How does a small protein hold on to a helical surface where oily and charged side chains lie side by side? Our target, a glutamyl-tRNA amidotransferase from a Chloroflexota bacterium, offers F29, L67 and F68 amid charges such as R61, R73 and E80. A binder must cover the hydrophobic groups without stranding the polar ones.

The target: MAALHDQLTQDLAAAMRGGDHRSRDVIRFLRAAIKNAEIEKQRPLSDDDIRAIIRTQIKQRRDAIELFRKGGREDLAREEEAQIDVLQRYLPAQYNDSELAEIVVKVADALGASSPKDLGKVIGAVRAQVGERAEGRRISEAVRAELERRALTDTNV

The starting minibinder, 66 residues long: DEDEEEEERFLKKLEKLLQEAKHNPSKREELFKVIKKLAKKKFSEKFELKLAEAFHEVRKLMAKDQ

Backbone model:
Amino acid sequence: MAALHDQLTQDLAAAMRGGDHRSRDVIRFLRAAIKNAEIEKQRPLSDDDIRAIIRTQIKQRRDAIELFRKGGREDLAREEEAQIDVLQRYLPAQYNDSELAEIVVKVADALGASSPKDLGKVIGAVRAQVGERAEGRRISEAVRAELERRALTDTNV
Amino acid sequence: DEDEEEEERFLKKLEKLLQEAKHNPSKREELFKVIKKLAKKKFSEKFELKLAEAFHEVRKLMAKDQ
């Protein structure tokens, strides 16, 4: 039995008692996705299986946020962000931006990366090191920013 | 042009399906699967925005089903 499944059940009950409509709706939707995946796989889901579903739902919401902001729908973007915060409660503690940037610098140094041509190599290595503690989009953005910074510094040198 | 007209037809169908899902819970899972399939394809930014809006709405409807 997955501990996250029990935690979600407890948290849903608490959200209903406390009138936390956002958490209630996010947890209900997540539990429905878990139930569907158990049917498809014909087995109970492990905590790792559940966290993979959570990451997929976070990615879907981040993709939507980008579109909402480009289209002037900041109201929907903010709501999606708030829902991501709910989902992130169930993931391992995420690296903040400073921690992720530090890891990117160390990995790029170790690989001798100096420019955006090394983007894929550095992304792969950072992903391997951070695992589930940073979303892939954040990794890609942090690596791109650092390699672009290095390219400008090297050009000036 | 033909791509823009095709996307407009998809938008009208999407709006119709969403209205059906609002009144018929049995249609909500079906609509959600359709939206997921469409999201894997590349469309104009205008269509993708409407798709994201529909996705947001159907998730709200499905949460009420629980």

All structures and binding outcomes here come from computation, not measurement. Replacements are always in the binder, and each round is compared with the reference, the best design so far.

## Round 1

We begin with K36Q, L49M and M62Q, and predicted binding is sharply reduced. On the binder's third helix, L49 rests against target L67 and F68, whereas methionine only grazes G71. Binder E53 also leaves F68. Q36 brushes target Q60, and Q62 still meets F29. Uncovering the hydrophobic patch is a plausible cost.

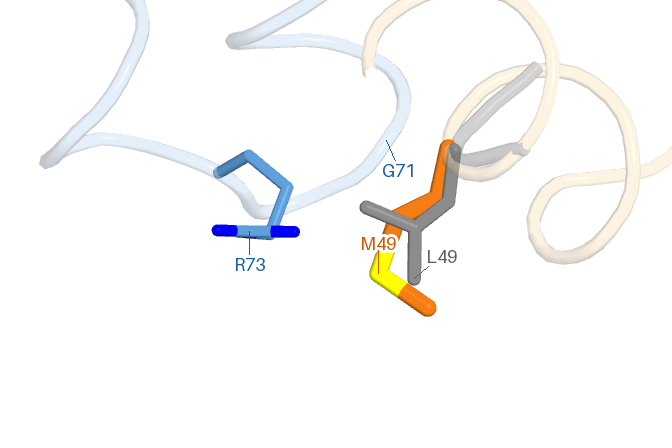
L49M near target G71 and R73, with the old binder overlaid on the new pose; old side chains are gray, new ones orange and target residues blue. Throughout, dashed lines are the polar contacts of just the one model drawn; the text goes by what most predictions agree on, which may be fewer bonds.

## Round 2

E48V, H56E and R59N rank far worse, and the binder cannot be placed reliably. In the reference, E48 touches target L67, while H56 and R59 both bond to target E80. A glutamate at 56 could repel that carboxylate, though this is only inference.

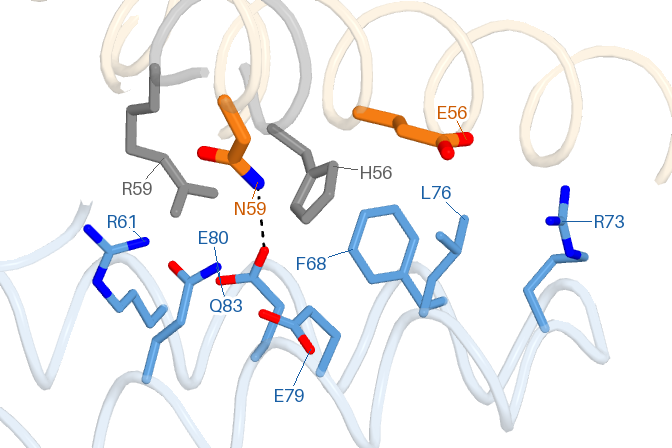
R59N and H56E, with target residues including R61, E79 and E80.

## Round 3

With K22R, E29M and A39K, the modelled interface improves, giving a new reference. Positions 22 and 39 make no lasting contact, and M29 skims target N36 as glutamate did. Binder A52 gains target L67, but the contacts hardly explain the improvement.

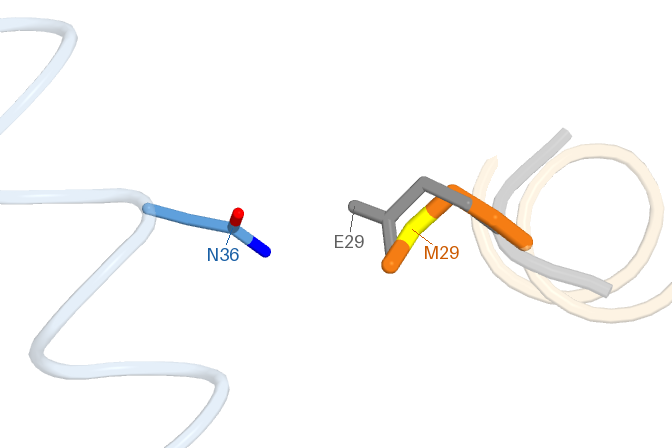
E29M beside target N36.

## Round 4

K41L, E45P and R59E greatly reduce predicted binding. Position 41 stays off the interface, while proline removes the salt bridge from 45 to target K70. E59 pairs with target R61 but faces the like charge of E80, reversing arginine's predicament. Binder A52 and F55 also lose target L67 and Q60, respectively.

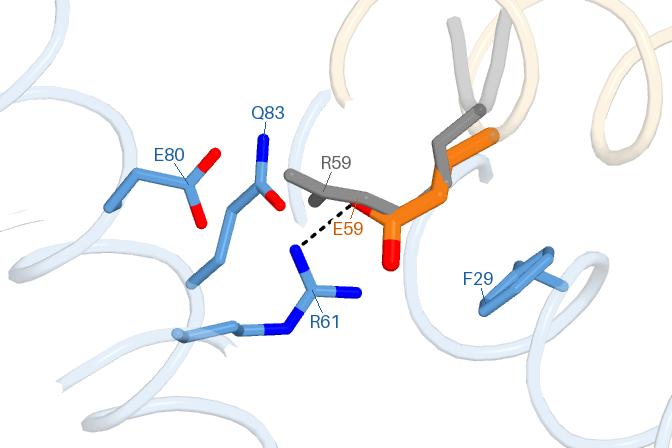
R59E among target F29, R61, E80 and Q83.

## Round 5

Next come F32L, L51V, R59Q and M62I, which rank better and are carried forward. Q59 gives up arginine's bonds to target E80 and Q83, keeps F29, and hydrogen-bonds to R61. A neutral amide may suit a spot between opposite charges, although the shorter asparagine was part of round 2's setback. I62 retains target F29, L32 has no stable contact for now, and 51 has none before or after. No single replacement can take the credit.

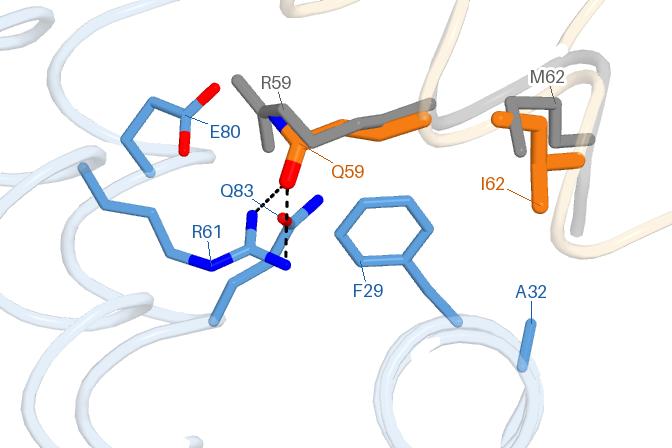
R59Q and M62I, with target F29, A32, R61, E80 and Q83.

## Round 6

Predicted binding improves with K46E, E48K and V58A, so the reference changes. K48 lies against target L67 just as glutamate did, presumably through its hydrocarbon stem. Positions 46 and 58 stay clear of the target, leaving the gain unexplained by contacts.

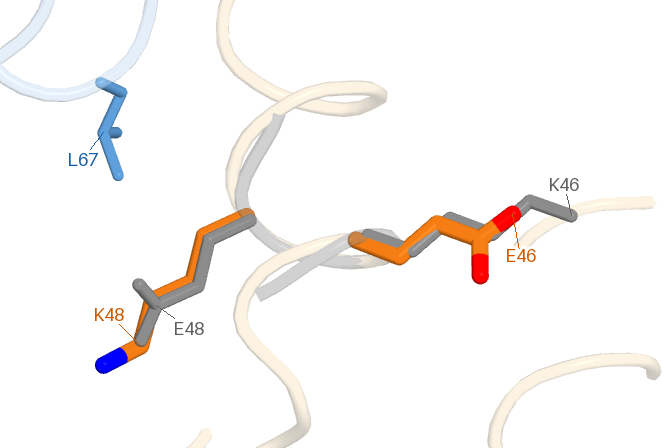
E48K and K46E, with target L67.

## Round 7

E45K, E53D, H56L and A63Q rank far worse and yield no trustworthy complex. In the reference, E45 is marginally in touch with target L67 and K70, E53 forms a salt bridge with R73, and A63 sits against D25. H56 lies along target L76 and E79 and hydrogen-bonds to E80, a bond leucine's side chain cannot make.

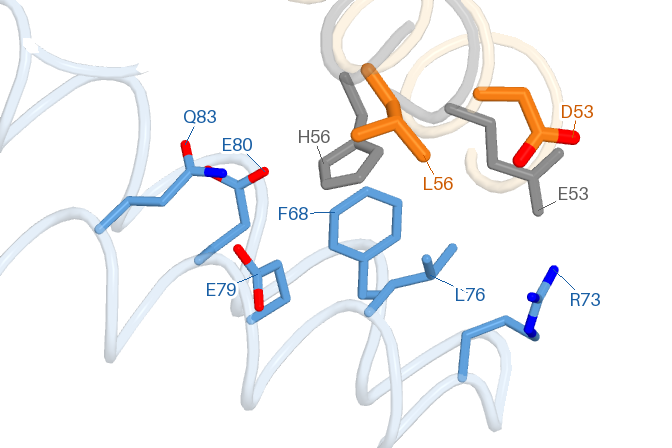
H56L and E53D, with target residues including R73, L76 and E80.

## Round 8

E2V, E53I and F55M leave predicted binding essentially unchanged, and the reference stays. I53 trades the salt bridge with target R73 for contact with F68. M55 leaves target Q60 and just reaches F29, while position 2 remains unengaged. Binder L32, which touches F29 in the reference, loses it, and A52 loses L67. The salt bridge appears dispensable, at least in this combination.

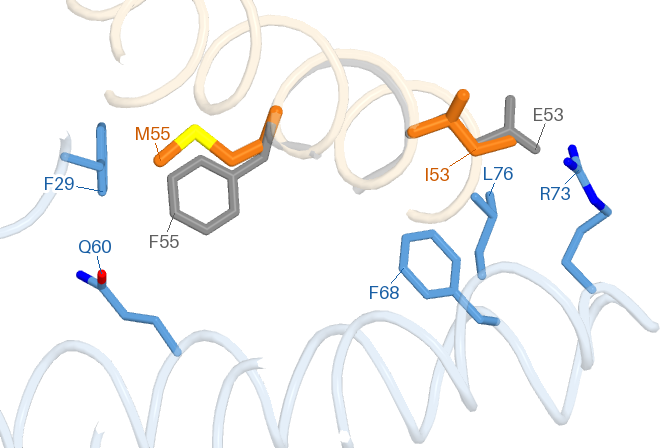
E53I and F55M, with target F29, Q60, F68, R73 and L76.

## Round 9

After K39M, A52S, H56Q and A63L, the design ranks far worse, with no dependable binding geometry. K39 had only fringe contact with target Q60. Serine may be too polar for A52's place against target L67 and F68, glutamine lacks histidine's ring, and leucine may crowd D25. We cannot separate these possibilities.

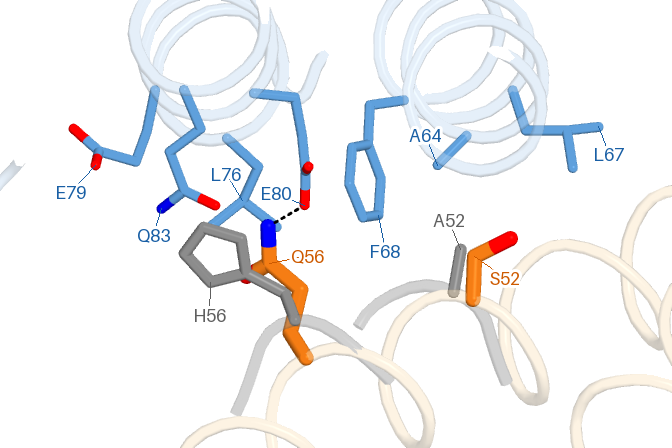
H56Q and A52S, with target residues including L67, F68 and E80.

## Round 10

The replacements are L32M, K39N, L49M and Q66R, and the modelled interface deteriorates badly. M32 keeps target F29, and N39 still brushes Q60. M49 now reaches L67 and R73 as well as F68, while R66 keeps target R28, a like charge, but loses A32. Binder E45 regains K70, A52 shifts from L67 to A64, and H56 fits less closely against E80. Broader contact at 49 evidently guarantees nothing.

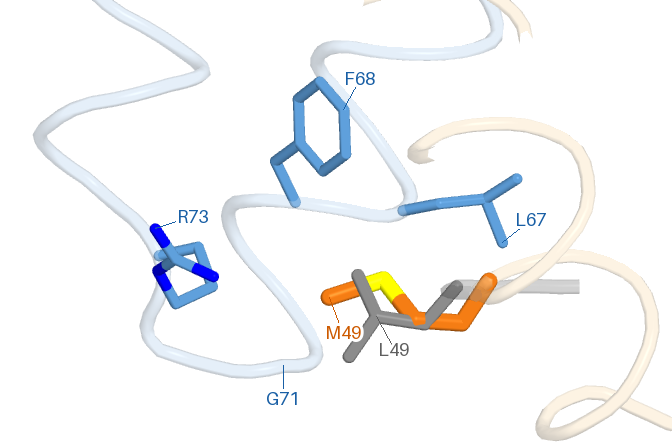
L49M with target L67, F68, G71 and R73.

## Round 11

A52D, F55V and I62V bring a steep fall in predicted binding. D52 moves from target L67 to A64 and stays against F68, putting a charge in oily surroundings, which is probably costly. The smaller V55 loses target Q60, while V62 keeps F29. Again binder E45 pairs with K70 and H56 loosens against E80.

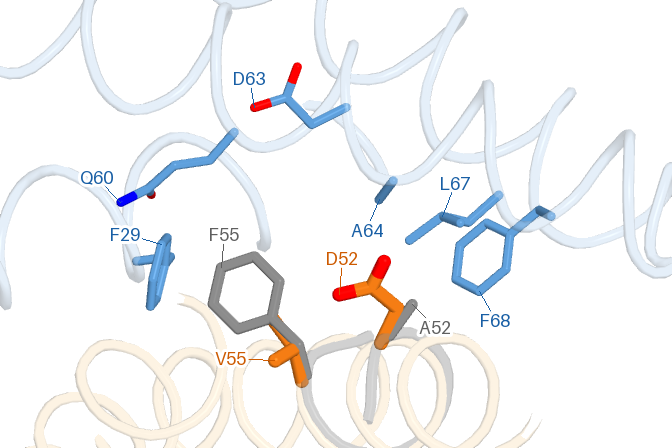
A52D and F55V, with target residues including Q60, A64, L67 and F68.

## Round 12

With E4P, N24D and V34Y, the ranking is about level, and we keep the reference. These positions, in the first two helices and the loop between them, engage the target neither before nor after.

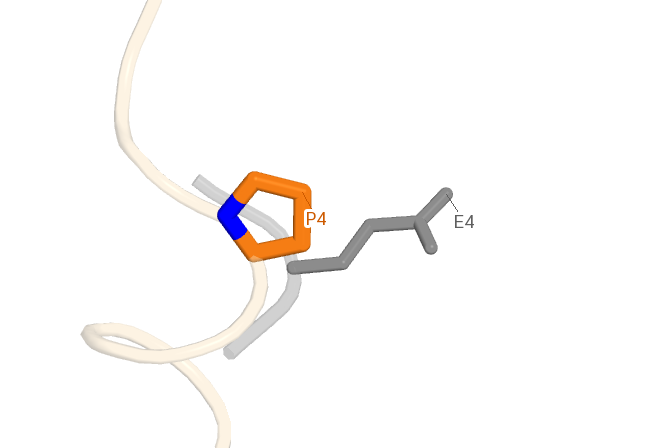
E4P, with no target residue close enough to draw.

## Round 13

K48E, L49I, A52Y and H56Y rank much worse. E48 keeps target L67, and I49 switches from F68 to L67. Y52 spreads across target D63, A64, L67 and F68, while binder E45 gains K70 and E53 gains F68. Yet Y56, though still against L76 and E79, loses E80 and its hydrogen bond. Bulky rings may prevent the helix from seating closely.

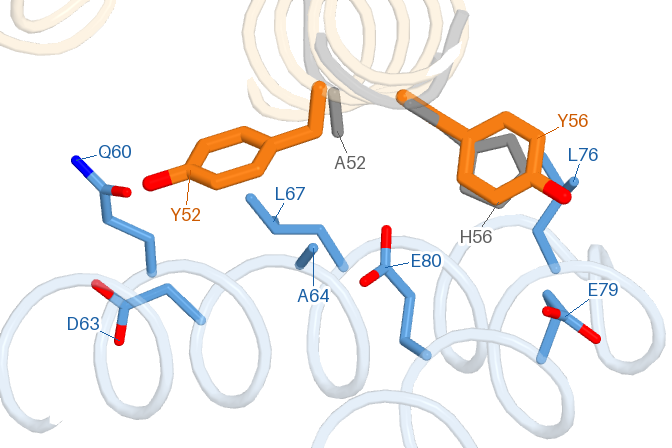
H56Y and A52Y, with target residues including A64, L67, L76 and E80.

## Round 14

For H56A, A63W and Q66D, predicted binding is heavily reduced and the binder's placement is uncertain. Alanine removes the ring that met target L76, E79 and E80. Tryptophan adds bulk where A63 faced D25, and aspartate shortens the loop side chain that reached R28 and A32. Any could contribute.

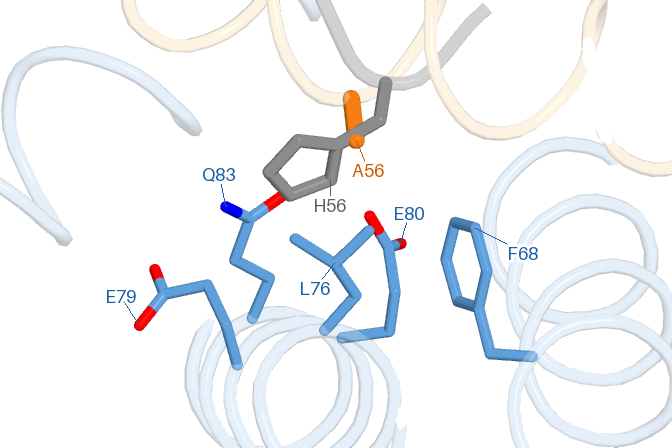
H56A with target F68, L76, E79, E80 and Q83.

## Round 15

D3P, E4P and E15A make no appreciable difference to the ranking, so the reference stands. All belong to the first helix, and neither the old nor the new side chains engage the target.

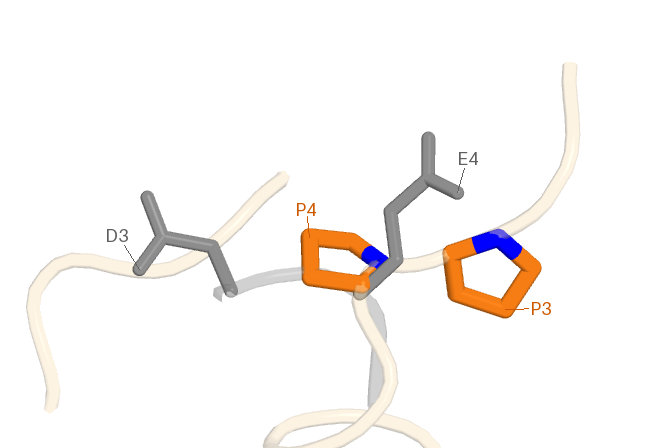
D3P and E4P, with the old binder overlaid on the new pose and no target residue close enough to draw.

## Round 16

D1S, P25A and K41L leave predicted binding about unchanged and are not adopted. None of these positions holds a target contact, before or after. K41L's tolerance here suggests that round 4 suffered from E45P, R59E or both.

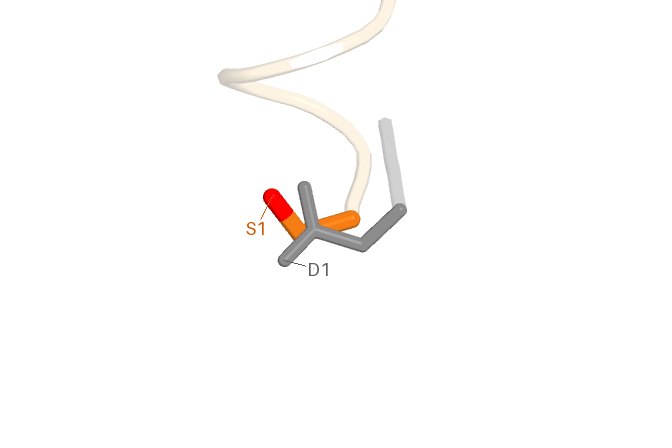
D1S, with no target residue close enough to draw.

## What the target wants

The best design is the one from round 6, combining the replacements of rounds 3, 5 and 6. It ranks far better than the start, with a confidently modelled interface.

Its sequence: DEDEEEEERFLKKLEKLLQEARHNPSKRMELLKVIKKLKKKKFSEEFKLKVAEAFHEAQKLIAKDQ

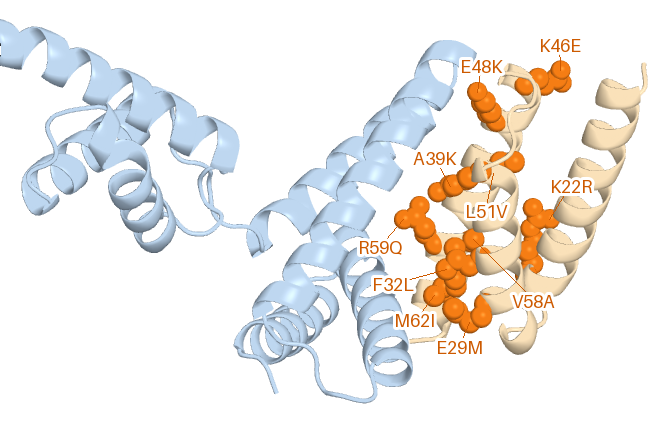
The final complex, target pale blue and binder pale orange, with side chains that differ from the start as orange spheres.

The predictions favor an interface carried by the binder's third helix, although every replacement came in a group, so individual preferences remain inferences. Target L67 and F68 are best covered by the stem of K48, leucine at 49 and a small, nonpolar alanine at 52. Target F29 takes hydrophobic L32 and I62, while neutral Q59 hydrogen-bonds to R61. Histidine at 56 supplies both a ring for L76 and a hydrogen bond to E80. At the edges, small A63 meets D25 and Q66 meets R28 and A32, while 53 and 55 allow some latitude.

The predictions argue against replacing H56 or L49, enlarging A63, putting polar or bulky groups at 52, or placing an acid at 59. Every design with such a change ranks far worse, even those that pick up additional contacts.